User: The target is a CopG family transcriptional regulator from Acetobacteraceae.

Target sequence: MSEKRKLNHSLLVRLDDDLYGRITEQARQQDVTANSLVRRTMADTLSYPLPPNQTVKAFAPPKPEYIKELYRLRESTAELCGALVQYAIKSRQEGHVMAHEEAEKLIPDVHDAVRNLDRLRKKLEGK

Starting minibinder sequence: MISLQEAAERYGVPLPSISWDEVLAAVERLIAEARRAGRPEDVRSLRTIRALVEEPQRIIEELSQ

Computed backbone of the complex, before any changes:
Amino acid sequence: MSEKRKLNHSLLVRLDDDLYGRITEQARQQDVTANSLVRRTMADTLSYPLPPNQTVKAFAPPKPEYIKELYRLRESTAELCGALVQYAIKSRQEGHVMAHEEAEKLIPDVHDAVRNLDRLRKKLEGK
Amino acid sequence: MISLQEAAERYGVPLPSISWDEVLAAVERLIAEARRAGRPEDVRSLRTIRALVEEPQRIIEELSQ
Repeated sequence: MSEKRKLNHSLLVRLDDDLYGRITEQARQQDVTANSLVRRTMADTLSYPLPPNQTVKAFAPPKPEYIKELYRLRESTAELCGALVQYAIKSRQEGHVMAHEEAEKLIPDVHDAVRNLDRLRKKLEGK
Repeated sequence: MISLQEAAERYGVPLPSISWDEVLAAVERLIAEARRAGRPEDVRSLRTIRALVEEPQRIIEELSQ
């Protein structure tokens, strides 16, 4: 099991429009986030070796339809999760042990899917 | 267009390990048991749940194009 170095600190740096534009354009050209570009550039300047996987790639902003479909996927998956929870509760209340246990086994993975889809959507929207 | 898997890898978001086929198979087992036990209300609820499994599968296929 590998352990990755945490990024626990931040700095607020204010930039004029020209420098900000150059940084964001360079990050776009290299297909990375602006934060990753700055981190790598400063690490190189300070001769600090970055661990692998600290570069966050950015890609061209997805079309609005892609974001809409991702939101629909999250909502559809959340609806499934709610229905499974309700069925598991009903089965327990009615003493249907096998039905309760089978439904309960499905819920954690479906719930985690909802959480991860929501996290991905937020990252694609820059939140 | 970037696929859902590629987007998740690029942003370091864990893809769900869920197998939609396994979820569907589990729901089908629940339907079969509800029928054997004579629980038609459960069969109706589970058929609705089965349909709810199919919608995410369709969207994932569209996002993987």

Reply: All structures and outcomes here are model predictions, and none has been measured experimentally.

User: Does the binder mutant I2L/V23A gain or lose affinity compared with the starting design?

Reply: Neither; predicted affinity is conserved. In the binder's opening loop, L2 keeps the backbone hydrogen bond to the target's Y66 but stops packing against F59 and Y66. In helix 2, the smaller A23 only grazes target L106. A new salt bridge from binder E62 to target R72 may offset these losses. The starting design remains the reference for comparison.

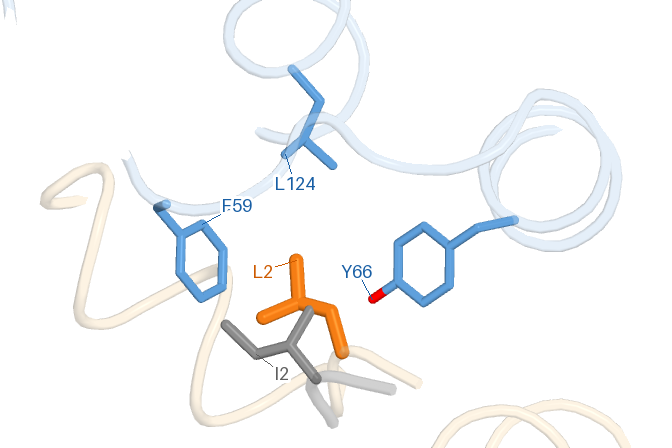
I2L near target F59, Y66 and L124, with the old side chain gray, the new one orange and target residues blue. Dashes in these pictures mark polar contacts in a single prediction; the description keeps to bonds found in a majority of the models.

User: Does I2L/R29I weaken or strengthen binding?

Reply: Neither; predicted binding is steady, and the reference stays. L2 again retains only its backbone hydrogen bond. In helix 2, I29 cannot form the salt bridge R29 makes with target E102, and binder V23 leaves target L106. These contacts appear dispensable.

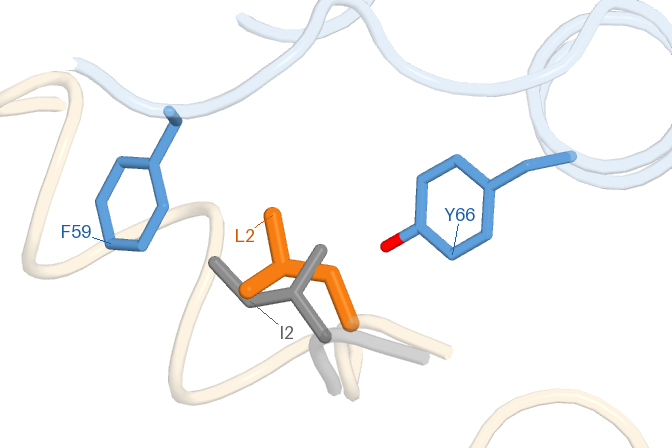
I2L with target F59 and Y66.

User: How does A7Y/V13Q/L52W affect the thermodynamic favourability of binding?

Reply: It is predicted to go down, so the reference stands. In helix 1, Y7 adds target P62, Y66 and L124 to its L120 contact, while binder Y11 loses L120. The polar loop residue Q13 keeps target L120 and K123 but drops N116 and R119. In helix 3, W52 adds target A83 to E79 and L80. Crowding or poorer packing at position 13 could outweigh the added contacts.

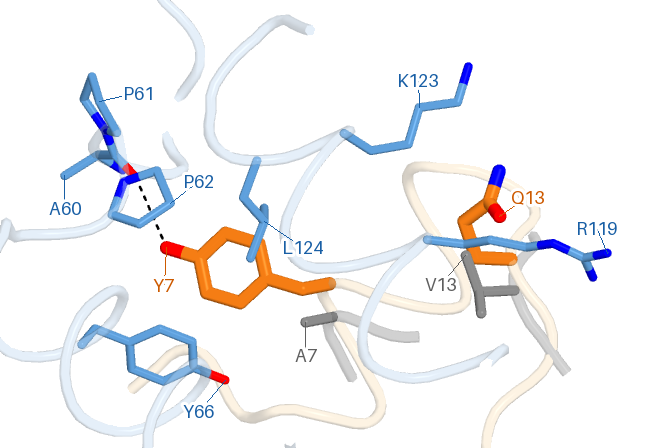
A7Y and V13Q with target residues including P62, Y66, R119 and K123.

User: Does V13A/L52A/E55Y improve binding?

Reply: No, predicted binding is worse, and the mutant is dropped. A13 loses target N116 and R119, A52 loses E79, and Y55 in helix 3 gives up the salt bridge to R72. Binder P14 also loses its backbone hydrogen bond to target N116, and Y11 leaves L120 and K123. New packing elsewhere apparently cannot compensate.

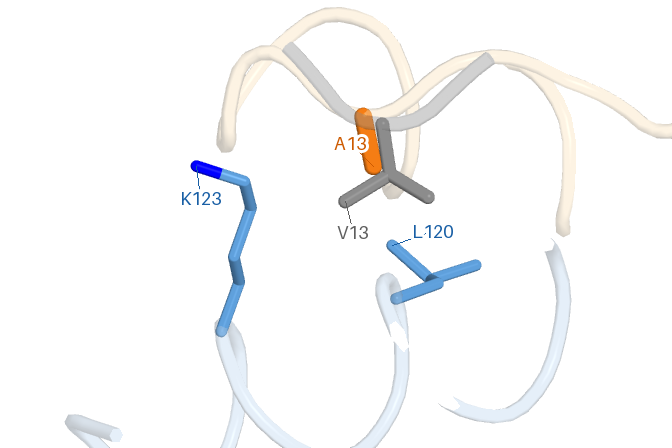
V13A with target L120 and K123, the old binder overlaid on the new pose.

User: Is L4M/R29I better, worse or a tie?

Reply: A predicted tie, leaving the reference in place. L4 in helix 1 only brushes the target, whereas the longer M4 reaches its L73. Binder A7 and Y11 lose target L120, however. The salt bridge to target E102 again disappears without evident cost.

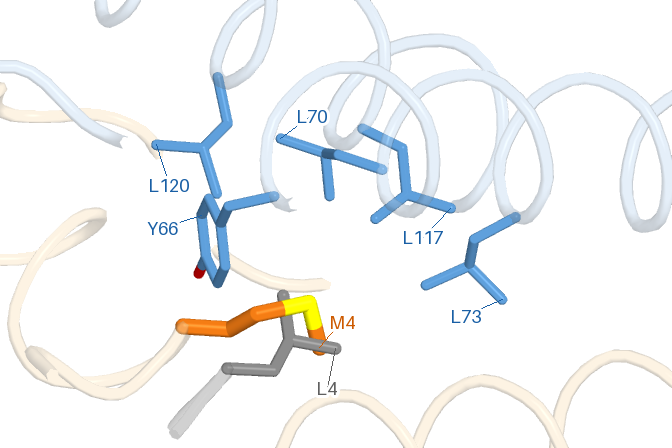
L4M with target Y66, L70, L73, L117 and L120.

User: Does the D42V/I49L mutant lose affinity?

Reply: Yes, predicted affinity falls sharply, and neither substitution is kept. In helix 3, D42 hydrogen-bonds to target Y87 and pairs with K90, although it lies near the like-charged E94. V42 can form neither bond and hardly reaches Y87. L49 keeps target A83 but trades Y87 for L84. Both changes loosen contact with Y87, so their effects cannot be separated.

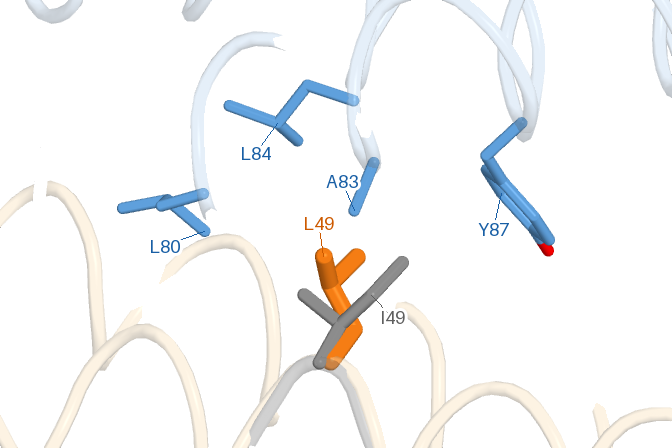
I49L with target L80, A83, L84 and Y87.

User: Does L4Q/E62H/L63N gain or lose affinity?

Reply: It loses a great deal of predicted affinity and is set aside. Q4 and H62 make no lasting target contact, though H62 removes a repulsion with target E69. Near the end of helix 3, L63 packs against target Y66, E69 and L70, whereas N63 only skims E69. Losing that hydrophobic anchor is a plausible cause.

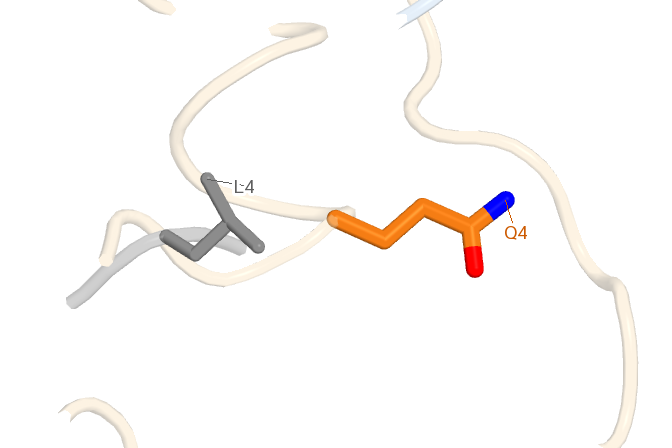
L4Q, with the old binder overlaid on the new pose and no target residue close enough to draw.

User: Does A7V/L52W weaken or strengthen binding?

Reply: It weakens predicted binding, so the reference holds. V7 adds target Y66 and L124 to L120, and W52 touches the same E79 and L80 as leucine. The contacts do not explain the decline. Both mutants that enlarge positions 7 and 52 together fare worse, suggesting that at least one site dislikes bulk.

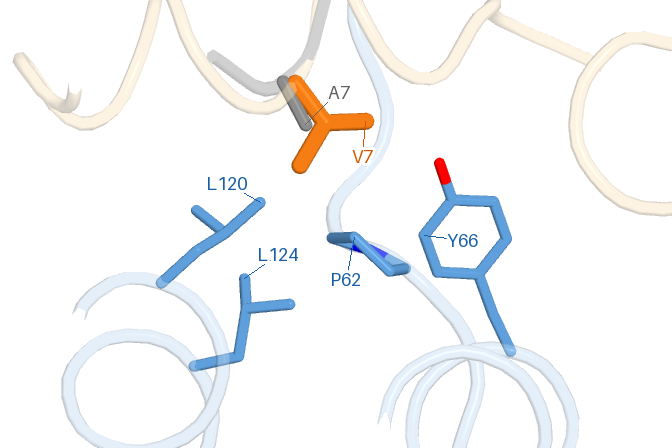
A7V with target P62, Y66, L120 and L124, the old binder overlaid on the new pose.

User: What does P16Y/D42L/L63Q do to the favourability of binding?

Reply: It drops steeply in the prediction, and the mutant is discarded. In the reference, loop residue P16 rests on target A113, D42 bonds to Y87 and K90, and L63 packs around Y66 and L70. The mutant cannot be placed reliably on the target, so its contacts are unknown. Disturbing three separate patches at once may be too much.

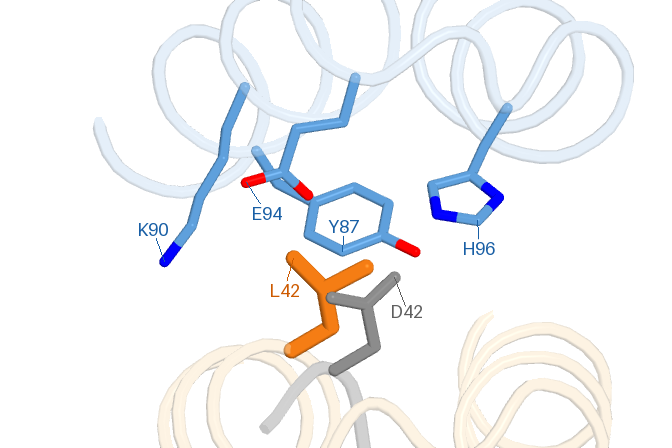
D42L with target Y87, K90, E94 and H96.

User: Does V13I/I59L/E62R improve binding?

Reply: Yes, predicted binding improves, and this mutant becomes the reference. R62 turns the repulsion with target E69 into a salt bridge. I13 still packs against target N116, R119 and L120, though no longer K123, and L59 in helix 3 keeps R72 and L73. Binder L63 gains target L73, while Y11 loses L120 and V23 loses L106. The charge reversal is an attractive explanation, but it is not isolated.

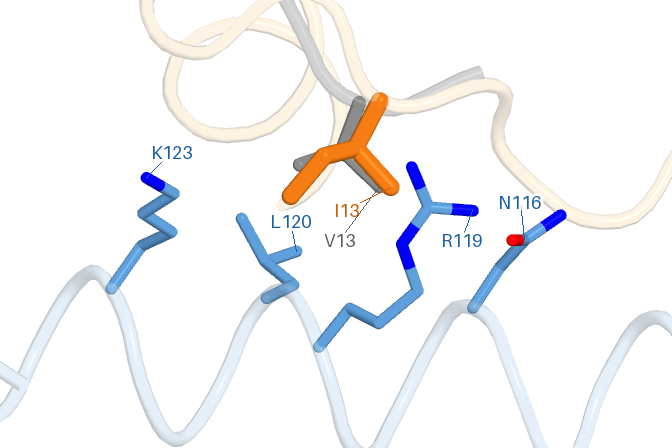
V13I with target N116, R119, L120 and K123.

User: How would you tag P16N/P56I: better, worse or tie?

Reply: Better, by prediction, and it takes over as the reference. In helix 3, P56 touches only target S76, whereas I56 packs against L73, S76, T77 and L80. Isoleucine probably fills this largely hydrophobic patch and, unlike proline, supplies a backbone NH to the helix. N16 gives up proline's contacts with target A113 and L117, but neighbouring binder L15 gains N116 and L117. Either substitution could contribute.

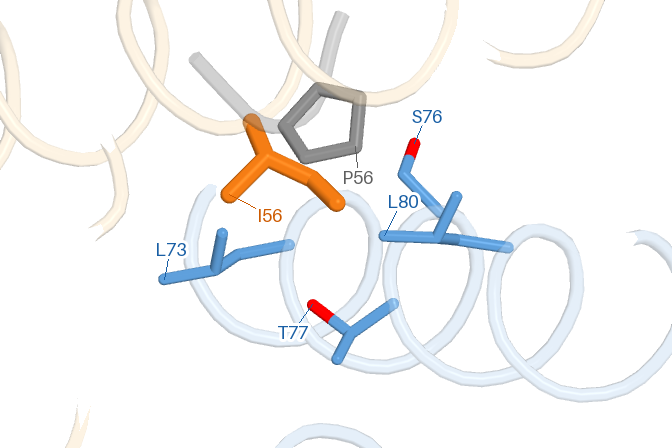
P56I with target L73, S76, T77 and L80.

User: Does S3T/D42S lose affinity?

Reply: No, predicted affinity is preserved, and the reference is unchanged. In the opening loop, T3 grazes target Y66 just as serine does. S42 loses the bonds to target Y87 and K90, but also the repulsion with E94. Those bonds thus seem optional, so the earlier losses with V42 and L42 may reflect hydrophobic side chains in a polar site, or the accompanying substitutions.

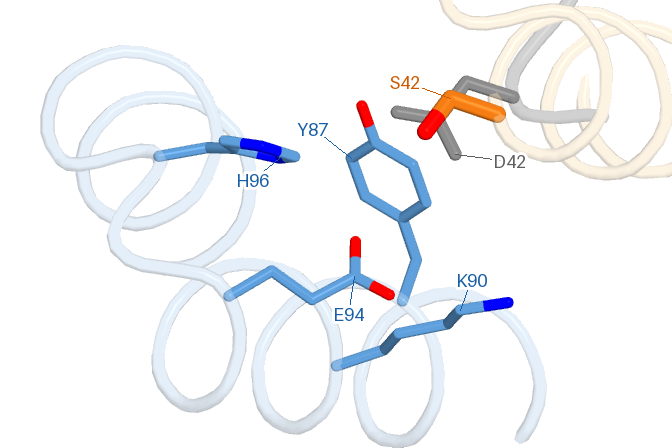
D42S with target Y87, K90, E94 and H96.

User: Does R10M/V27K gain or lose affinity?

Reply: It is predicted to lose heavily and is not retained. M10 in helix 1 packs against target F59, as arginine does. V27 in helix 2 lightly touches target L106, K27 has no stable target contact, and binder W20 loses V110. These modest changes do not account for the drop; lysine might disrupt the binder's own packing.

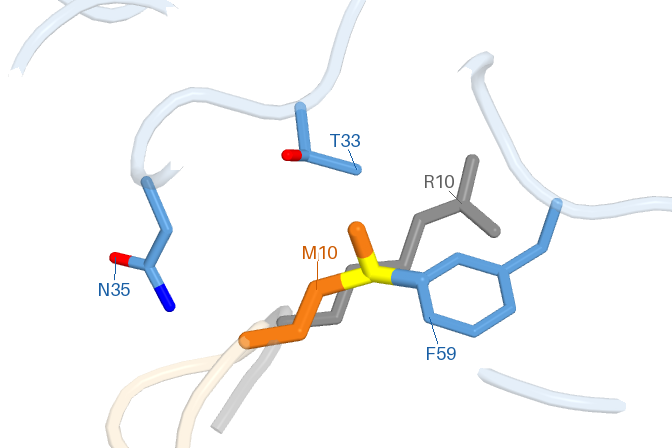
R10M with target T33, N35 and F59.

User: Does E9N/G12S weaken or strengthen binding?

Reply: Neither; modelled binding holds level, and the reference stays. Position 9 in helix 1 has no persistent target contact either way, and loop residue S12 just brushes target R119, which glycine does not. Binder R39 loses its hydrogen bond to target H96 with little apparent effect.

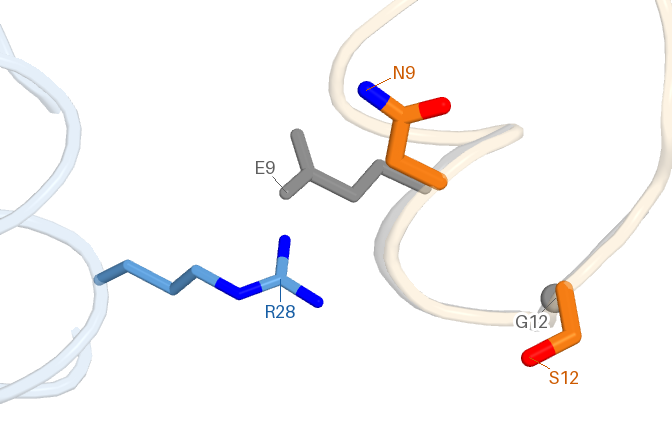
E9N and G12S with target R28, the old binder overlaid on the new pose.

User: How is the favourability of binding affected by R10N/I56M/L63F?

Reply: Predicted favourability falls a long way, so the reference stands. N10 keeps target F59 and adds T33. M56 holds only target L73, losing S76, T77 and L80. F63 has the same partners as leucine, but binder L4 loses its backbone hydrogen bond to target Y66 and M1 leaves K63. Poorer filling at 56 and crowding at 63 are both possible causes.

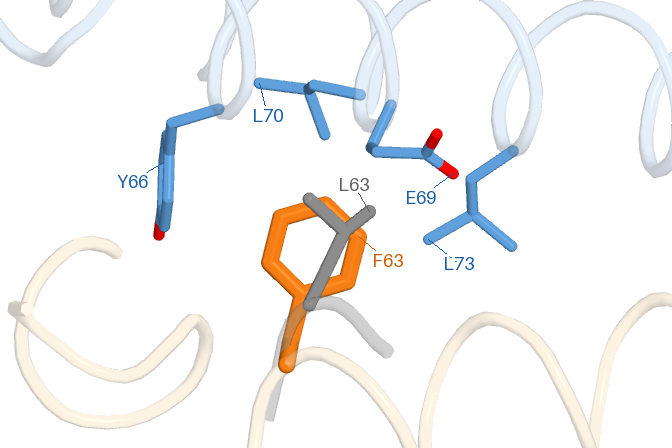
L63F with target Y66, E69, L70 and L73.

User: Does I2P/R10Y improve binding?

Reply: No, it is roughly neutral in the prediction and is not adopted. P2 keeps target F59 and adds a backbone hydrogen bond to Y66, while Y10 packs against A58 as well as F59. Binder R39 loses its bond to target H96. Arginine's charge at position 10 appears unnecessary.

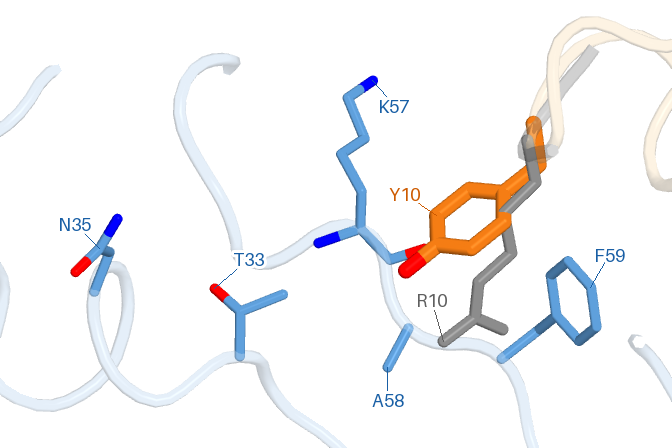
R10Y with target T33, N35, K57, A58 and F59.

User: Is I13V/I56P/L59I better, worse or a tie?

Reply: Worse, as predicted against the reference, which stays. This restores three starting residues while keeping N16 and R62. V13 trades target R119 for K123, I59 keeps R72 and L73, and P56 retreats to S76 alone. Binder W20, I49 and L63 also lose packing. The three reference residues evidently help as a group, with the contacts pointing most strongly to I56.

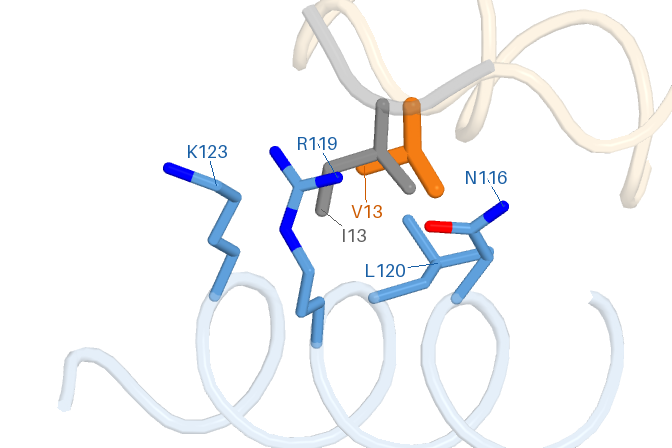
I13V with target N116, R119, L120 and K123.

User: Does I2V/L4S/Y11F lose affinity?

Reply: Yes, predicted affinity is lost, and the mutant is dropped. V2 keeps target F59, but S4 barely reaches Y66 and lacks L4's backbone hydrogen bond. In helix 1, F11 keeps target K123 and exchanges L124 for F59, while binder A7 moves from L120 to F59. The helix may sit less well, since serine's backbone could in principle form the same bond.

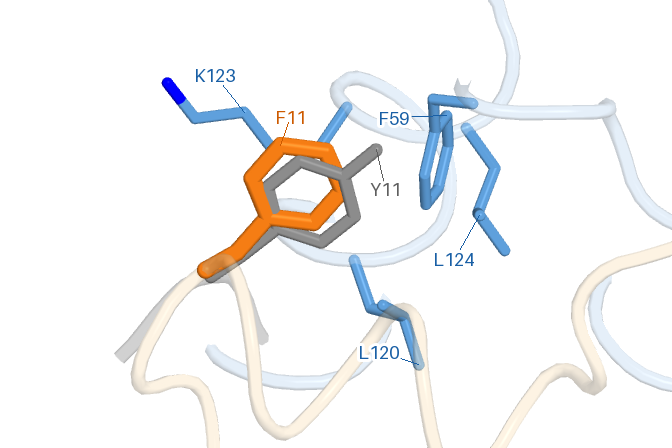
Y11F with target F59, L120, K123 and L124.

User: Does D42N/I49V gain or lose affinity?

Reply: Neither; computed affinity is conserved, and the reference stays. N42 packs against target Y87 and hydrogen-bonds to K90 and E94, suiting both charges. The shorter V49 gives up firm packing on target A83, L84 and Y87. The two effects may cancel, or both may be small.

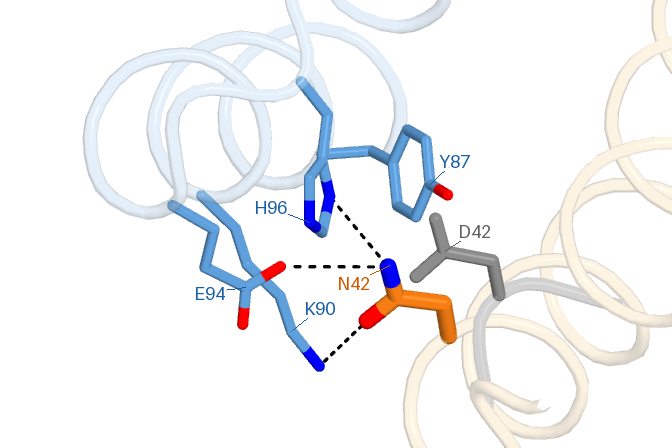
D42N with target Y87, K90, E94 and H96.

User: Which design is best overall?

Reply: The reference carrying V13I/P16N/P56I/I59L/E62R. It is predicted to bind far better than the starting design, and its modelled interface is confident.

Final sequence: MISLQEAAERYGIPLNSISWDEVLAAVERLIAEARRAGRPEDVRSLRTIRALVEEIQRLIERLSQ

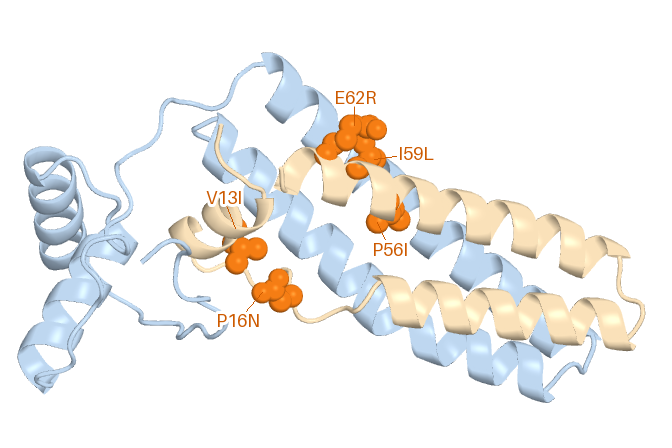
The final complex, with the target pale blue, the binder pale orange and side chains that differ from the start as orange spheres.

User: What does this target want from a binder?

Reply: The predictions favor aliphatic side chains along binder helix 3, though every substitution is judged in combination. I56 covers target L73, S76, T77 and L80, supported by L52, L59 and binder W20, while L63 sits against Y66, E69, L70 and L73. A positive charge at binder 62 complements target E69. Near target Y87, K90 and E94, binder 42 accepts small polar residues, whether aspartate, asparagine or serine.

On the target's last helix, the predictions favor a branched hydrophobic residue at binder 13 against N116, R119 and L120, with A7 and Y11 near L124. Binder positions 2, 3, 9, 12 and 29 tolerate the changes tried.

They disfavor mutants that return proline or put methionine at 56, replace L63, shrink 13 or make it polar, enlarge 7 and 52 together, or place a hydrophobic residue at 42 or lysine at 27. Touching more target residues does not by itself improve predicted binding.